Interviewer: The target is a DUF7344 domain-containing protein from Halobacteriales: MDIETTFDMLSSSVRRTIIAVLHETDSIERQQLTATLALLETEGGDEDLVRQTRRRLRVSLHHNHLPRLADGDLITYDDETVSATSELDEIAQNVPLPNVDVQIAAISP

The starting binder is a nanobody, numbered sequentially along its chain: DVQLVESGGGLVQPGGSLRLSCAASGRTFSDLSMGWFRQAPGKEREFVVAIFTDGDTADAVSLEGRFTISRDNAKNTVYLQINSLRPEDTAVYYCASKYEKWDDDTYTYRKEMYWGQGTLVTVSS

Predicted complex (target, then binder):
Amino acid sequence: MDIETTFDMLSSSVRRTIIAVLHETDSIERQQLTATLALLETEGGDEDLVRQTRRRLRVSLHHNHLPRLADGDLITYDDETVSATSELDEIAQNVPLPNVDVQIAAISP
Amino acid sequence: DVQLVESGGGLVQPGGSLRLSCAASGRTFSDLSMGWFRQAPGKEREFVVAIFTDGDTADAVSLEGRFTISRDNAKNTVYLQINSLRPEDTAVYYCASKYEKWDDDTYTYRKEMYWGQGTLVTVSS
């Protein structure tokens, strides 16, 4: 992966968090990914803030983050599932990423 | 357009330290992610370290933590601290910036990437 693509992928906190989550899970449902990211961003804030953040993230994942990660060969995805590639695991091993608790969305619907 | 000016390069002895600076202008500095790259003679340019708009950093693991980035938003400047310098650290060091903006109202995305002209660091034994 060239250096501009690497910088582009890492320049968003959302994309860094997606990489960290997928490095742990290998694959995840799109809805669960969105819920997990919303809970991580809000740090377990009130339900209204989490719901608002989920709606915003659903849009930005669809139009921005998932297409860019796929164009960089870090993920494959469809309407239901997002899956890591070996390139994602290579970046995760070479760059410090946030620690993530991928079980947080299973507890907080 | 963003303009980036590096400074602080020079000749240093092995084991020494050096601090590079990169002054940015042309956009709101807090909206820029900033990074340092380097190119040794005869090699391709490689990633060194970056600091992002949220303050998080990422560094190349192969550099063993000897390179630290920081930013001063009041001075529109990013710094690279290089410690325990080795002859293999000899390179031209480039500052880079990444501007990106997502517009929730129009679902549009703008990204721009800019490079400085570089500053030479020479580590000689």

Designer: Every structure and every effect on binding here is a computational prediction, not a measurement.

Interviewer: I only have budget for mutants that improve binding. Does T57S+Y109T qualify?

Designer: It qualifies; predicted binding goes up. Binder Tyr109 lies against target Asn64 and Arg68, hydrogen-bonding to the arginine, whereas the shorter threonine bonds to Asn64. Binder position 57 has no steady contact before or after. Neither edit can take sole credit, and both enter the parent sequence.

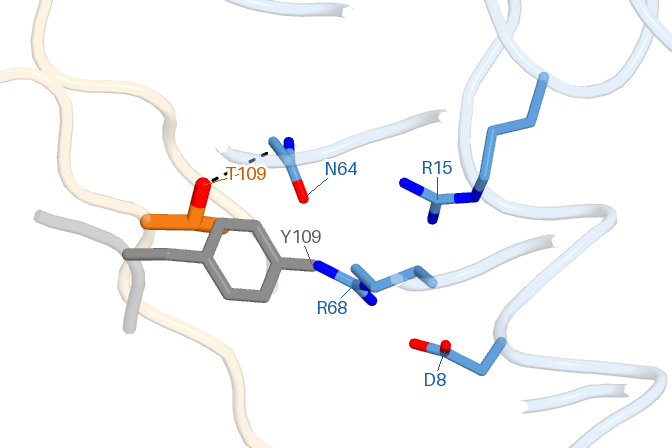
Y109T beside target Asp8, Arg15, Asn64 and Arg68, with the old side chain gray, the new one orange and target residues blue. Here and below, any dashes link polar atoms that lie close in one sampled model; the text counts only contacts that most of the models share.

Interviewer: Describe the change in predicted affinity resulting from D59F+K98E.

Designer: Predicted affinity falls. Binder Lys98 forms a salt bridge with target Asp8. Glutamate gains a hydrogen bond to target Ser11 but puts two negative charges together, a plausible cost. Binder position 59 stays peripheral, though its share isn't isolated.

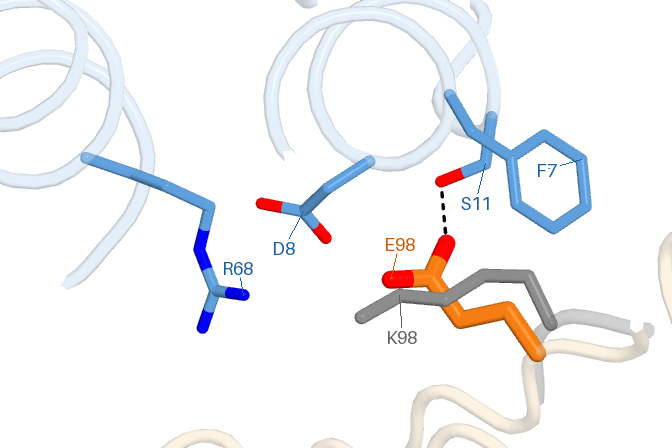
K98E with target Phe7, Asp8, Ser11 and Arg68.

Interviewer: If the binder carried A50P+D59N, would its binding get stronger?

Designer: No, it is predicted to weaken instead. Binder Ala50 rests on target Phe7, and proline loses that contact, while Asn59 finds no steady partner. Binder Ser33 also shifts from Phe7 to target Ser11. Proline may distort the local backbone, but either edit could contribute.

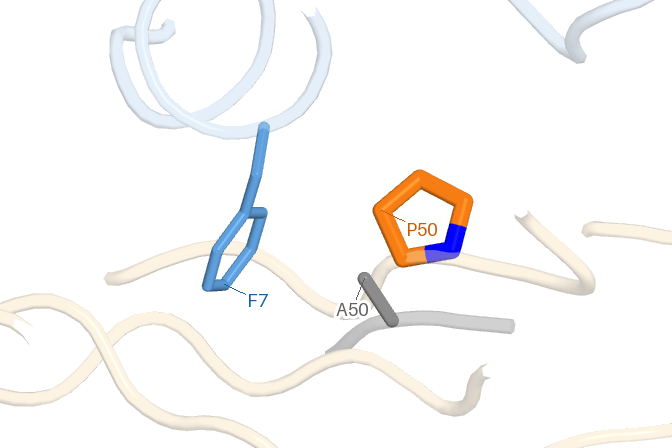
A50P with target Phe7.

Interviewer: Is the E100R+K111Y mutant worse at binding than the parent sequence?

Designer: Yes, it is predicted to be far worse. Binder Glu100 pairs with target Arg15 and Arg68, and binder Lys111 lies against Arg68. The mutant can't be placed reliably, so I can only infer that another arginine is unwelcome in that positive patch.

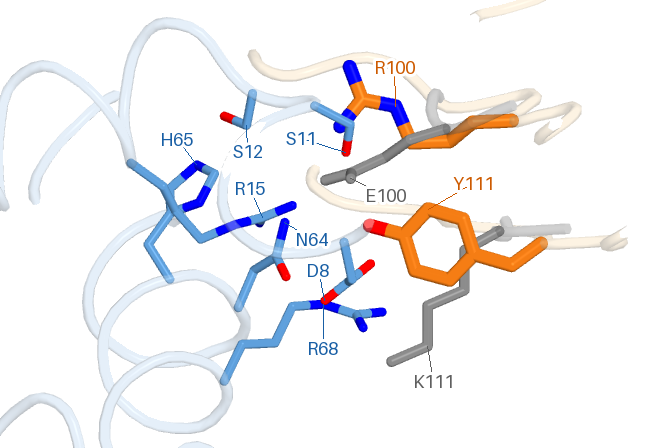
E100R+K111Y with target residues including Arg15, Asn64 and Arg68.

Interviewer: Sort Y107V into one of three bins: stronger binder, weaker binder, or no change.

Designer: Weaker binder, as modelled. Binder Tyr107 spans target Val59 and His63, while valine reaches only His63. Binder Trp102 loses its hold on that histidine too. The broad ring probably covers this helix better than a short, branched side chain.

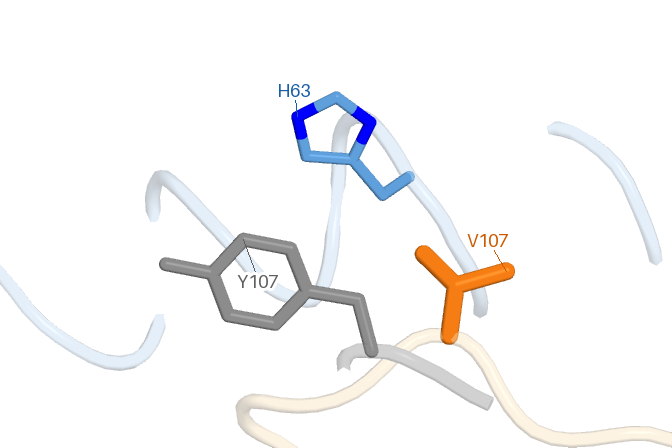
Y107V with target His63, the old binder laid onto the new pose.

Interviewer: Does F52G favour binding or disfavour it?

Designer: The prediction favours it. Binder Phe52 sits against target Leu10, Ser11 and Arg16; glycine instead makes a backbone-to-backbone hydrogen bond with Ser11. Binder Phe47 now meets target Thr6 and Leu10, and binder Ala50 reaches Ser11. Removing the ring seems to allow a closer fit, outweighing losses such as binder Asp54's salt bridge to Arg16. F52G joins the parent sequence.

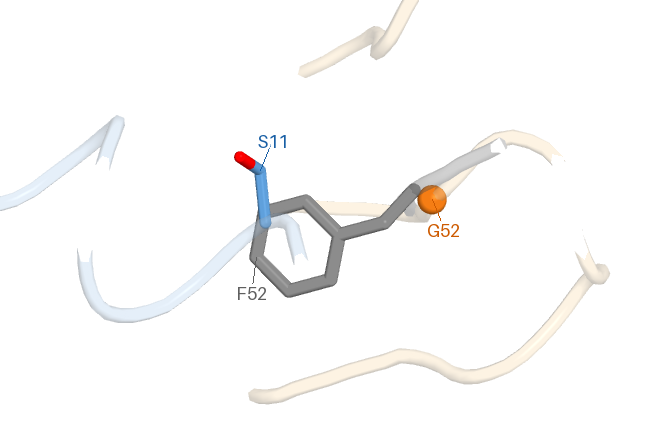
F52G with target Ser11, the old binder laid onto the new pose.

Interviewer: Does T109Y qualify for my budget?

Designer: It qualifies; computed binding goes up. In this parent sequence, Thr109 touches target Asn64 and Arg68. The restored tyrosine extends across target Pro67, Arg68 and Asp71, hydrogen-bonding to Asp71 and, backbone to backbone, to His63. That differs from its starting arrangement, so a residue's value may depend on how the rest of the binder sits. Tyr109 is carried forward.

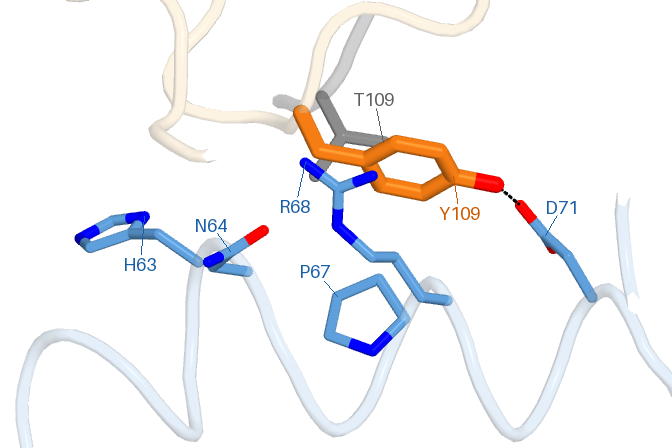
T109Y with target His63, Asn64, Pro67, Arg68 and Asp71.

Interviewer: How does predicted affinity change with M34Y?

Designer: Predicted affinity holds steady. Either residue at binder position 34 only grazes target Phe7, so the ring apparently has little to add. The parent sequence keeps methionine.

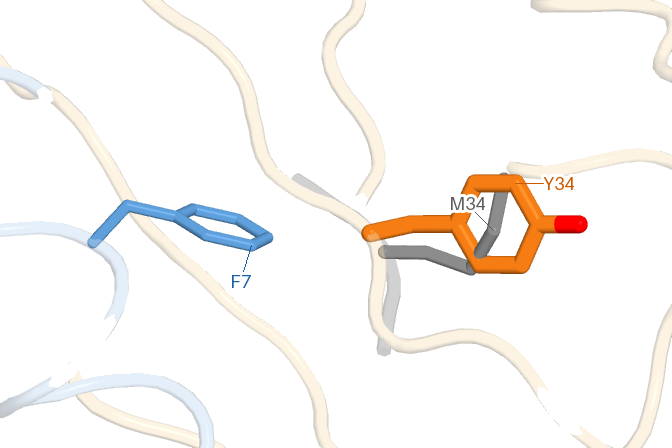
M34Y with target Phe7.

Interviewer: Would binding get stronger with A50K?

Designer: No, it is expected to weaken sharply. Binder Ala50 nestles against target Phe7 and Ser11. No trustworthy arrangement emerges with lysine, and I suspect that a long, charged side chain can't fit where a methyl group sits.

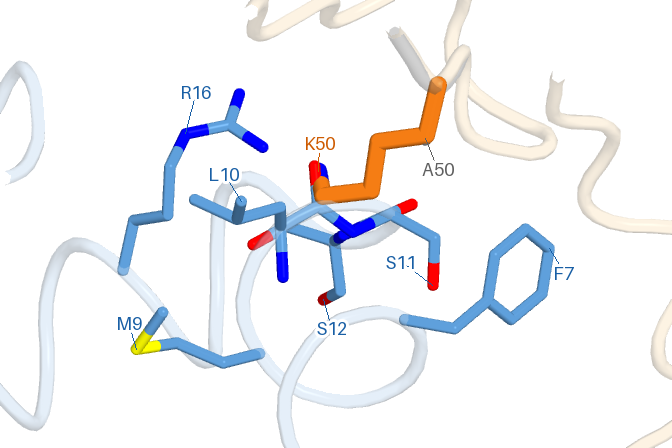
A50K laid onto the earlier design's pose, with target residues including Phe7, Leu10 and Ser11.

Interviewer: Is the S97I mutant worse at binding than the parent sequence?

Designer: Yes, it is worse in the prediction. Both serine and isoleucine merely brush target Phe7. Binder Met113 loses contact with target Ile3, but that also happens with the neutral M34Y, so the contacts don't explain this drop.

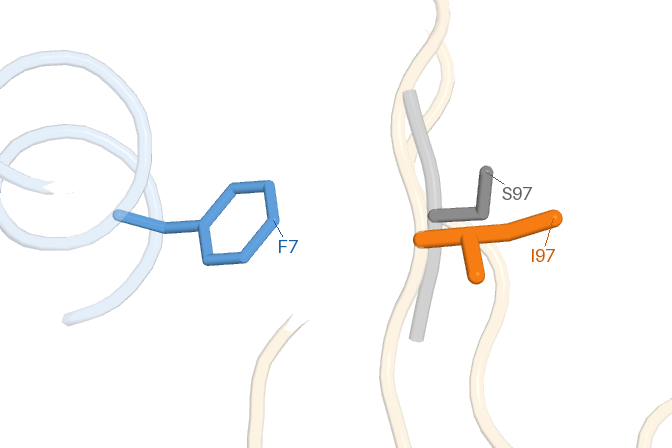
S97I with target Phe7.

Interviewer: Which bin takes K98L+M113I: stronger, weaker or no change?

Designer: A much weaker binder, by prediction. Binder Leu98 still touches target Phe7 and Asp8 but can't replace lysine's salt bridge. Binder Ile113 keeps methionine's contacts with target Glu4 and Phe7 but misses Ile3. Backbone hydrogen bonds from the binder's CDR3 loop to target Asn64 and Arg68 also go. Lost charge pairing and reduced packing may both matter.

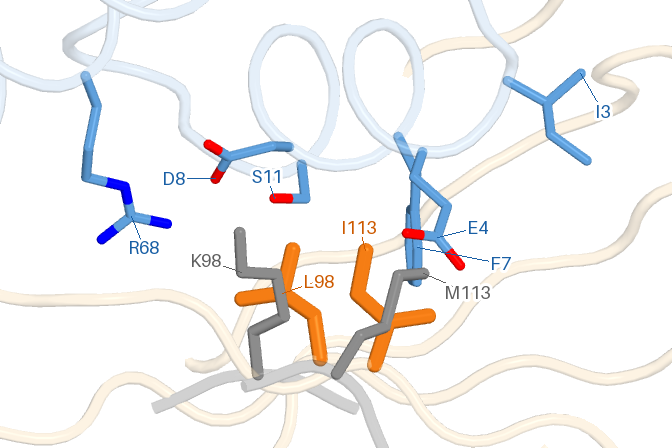
K98L+M113I with target Ile3, Glu4, Phe7, Asp8, Ser11 and Arg68.

Interviewer: Does D59G favour binding or disfavour it?

Designer: Neither, the prediction suggests. Binder Asp59 only skims target Pro96, as does glycine, so there seems to be little to lose. Aspartate stays.

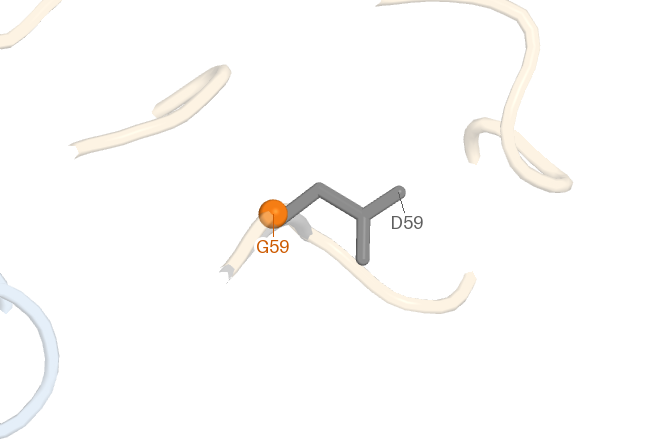
D59G, with no target residue close enough to be drawn.

Interviewer: Does S33F earn a place in my budget?

Designer: It doesn't; predicted binding goes down steeply. Binder Ser33 sits against target Phe7. Two aromatic rings can pack well given room, but this mutant has no dependable bound structure, which suggests that room is lacking.

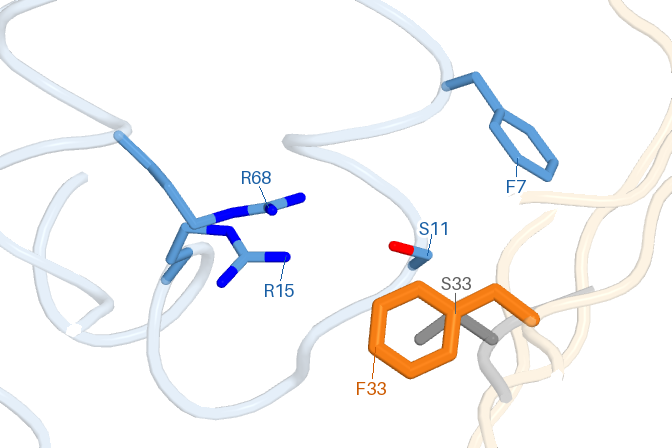
S33F with target Phe7, Ser11, Arg15 and Arg68.

Interviewer: Describe the change in predicted affinity from S33P.

Designer: Predicted affinity falls a long way. Where serine rests on target Phe7, proline leaves the binder's placement uncertain. Proline is small, so bulk can't be the whole story; its rigid backbone or missing hydroxyl may matter.

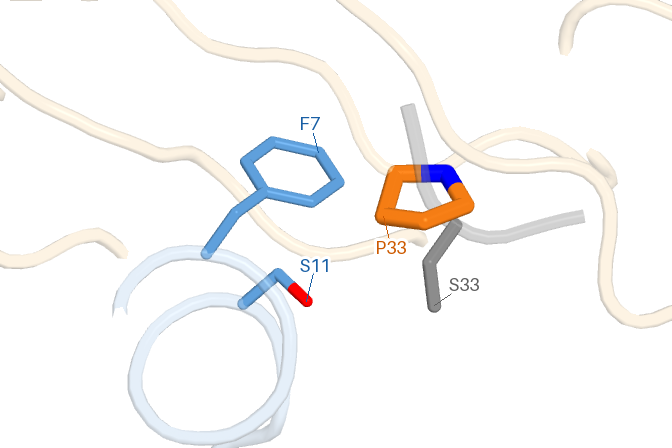
S33P with target Phe7 and Ser11.

Interviewer: If the binder carried G35T+Y109K, would it bind more strongly?

Designer: No, modelled binding weakens greatly, with no reliable complex to inspect. Binder Gly35 lies at the edge of target Phe7, where threonine might crowd, and lysine removes the binder's ring from target Pro67, Arg68 and Asp71. I can't separate the two effects.

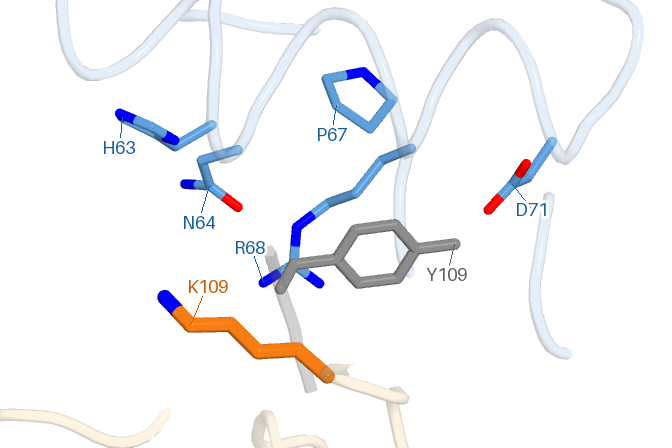
Y109K laid onto the earlier design's pose, with target His63, Asn64, Pro67, Arg68 and Asp71.

Interviewer: Is S33N+A58P worse than the parent sequence?

Designer: Yes, its computed binding is far worse, and its position on the target is unresolved. Binder Ser33 contacts target Phe7, and binder Ala58 contacts target Leu10 and Arg16. Asparagine adds bulk and proline restricts the backbone, so either could spoil a close fit.

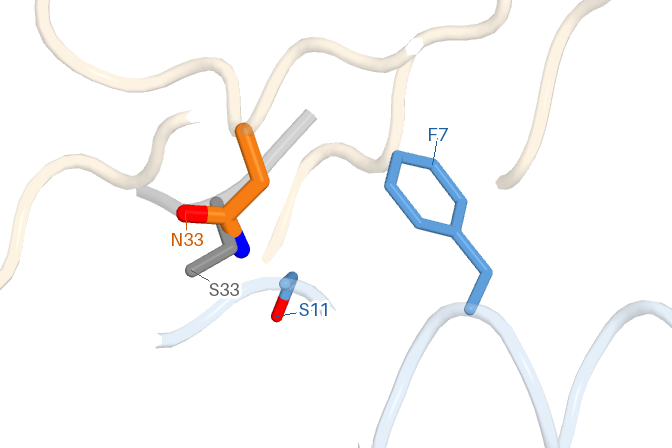
S33N with target Phe7 and Ser11.

Interviewer: Sort D56S: stronger binder, weaker binder or no change?

Designer: No change is predicted. Binder Asp56 touches target Ser13 and forms a salt bridge with target Arg16. Serine hydrogen-bonds to the same arginine, so a neutral polar partner may suffice. The parent sequence stays as it is.

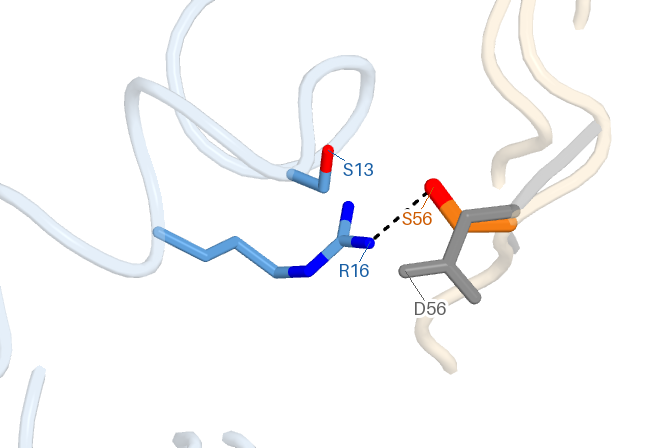
D56S with target Ser13 and Arg16.

Interviewer: Does Y109M favour binding or disfavour it?

Designer: The prediction strongly disfavours it. Methionine touches only target Asn64, giving up tyrosine's contacts with His63, Pro67, Arg68 and Asp71. Binder Trp102 also comes away from target Ser60 and Asn64. A flexible hydrophobic chain apparently can't substitute for a flat ring tipped with a hydroxyl.

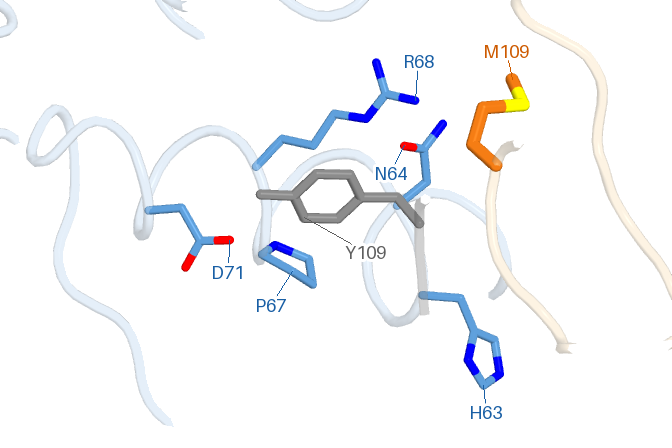
Y109M with target His63, Asn64, Pro67, Arg68 and Asp71.

Interviewer: Does G52R+R110K qualify for my budget?

Designer: It doesn't; predicted binding plunges, and no convincing complex forms. Binder Gly52 lightly touches target Ser11, and binder Arg110 scarcely reaches target Arg68. Renewed bulk at position 52 is my suspect, given the F52G result, but the milder R110K isn't examined alone.

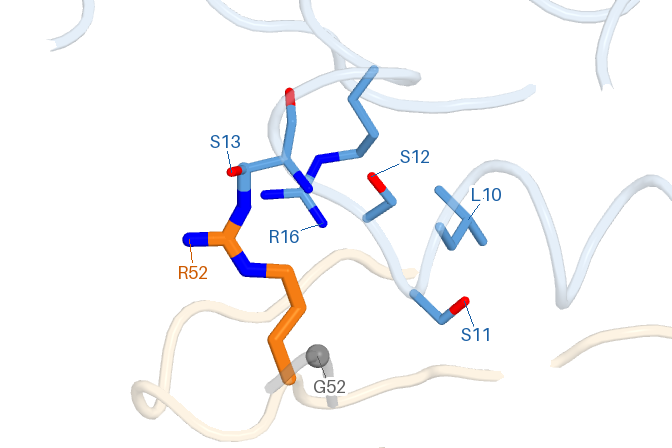
G52R with target Leu10, Ser11, Ser12, Ser13 and Arg16.

Interviewer: Which design is best overall?

Designer: The one carrying T57S+F52G, with position 109 back to tyrosine. Its predicted binding is far better than the starting nanobody's, and its interface is modelled with confidence: DVQLVESGGGLVQPGGSLRLSCAASGRTFSDLSMGWFRQAPGKEREFVVAIGTDGDSADAVSLEGRFTISRDNAKNTVYLQINSLRPEDTAVYYCASKYEKWDDDTYTYRKEMYWGQGTLVTVSS

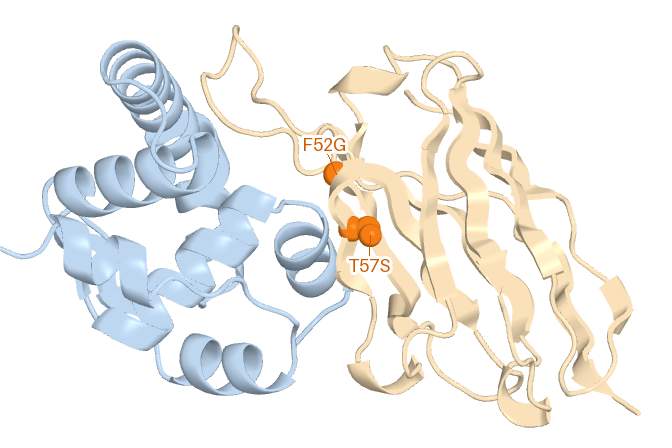
The whole final complex, target pale blue and binder pale orange, with side chains that differ from the start as orange spheres.

Interviewer: What does this target want from a binder?

Designer: The predictions favour hydrophobic cover for the target helix bearing Ile3, Phe7 and Leu10, supplied by binder Phe37, Phe47, Met113 and Trp115. Alongside, they favour small binder residues that seem to permit a close approach: Ser33, Ala50, Gly52 and probably Ala58.

On the target stretch from Val59 to Asp71, they favour the binder's aromatic Trp102, Tyr107 and, with Gly52 in place, Tyr109. They also appear to favour matched charges, binder Lys98 with target Asp8 and binder Glu100 with target Arg15, though that evidence comes from paired edits.

Binder positions 34, 56 and 59 tolerate the single edits tried, without gain. The predictions argue against bulk at binder positions 33, 50 and 52, proline in the close-fitting patch, isoleucine at 97, disrupting those charge pairs, and removing the rings at 107 and 109.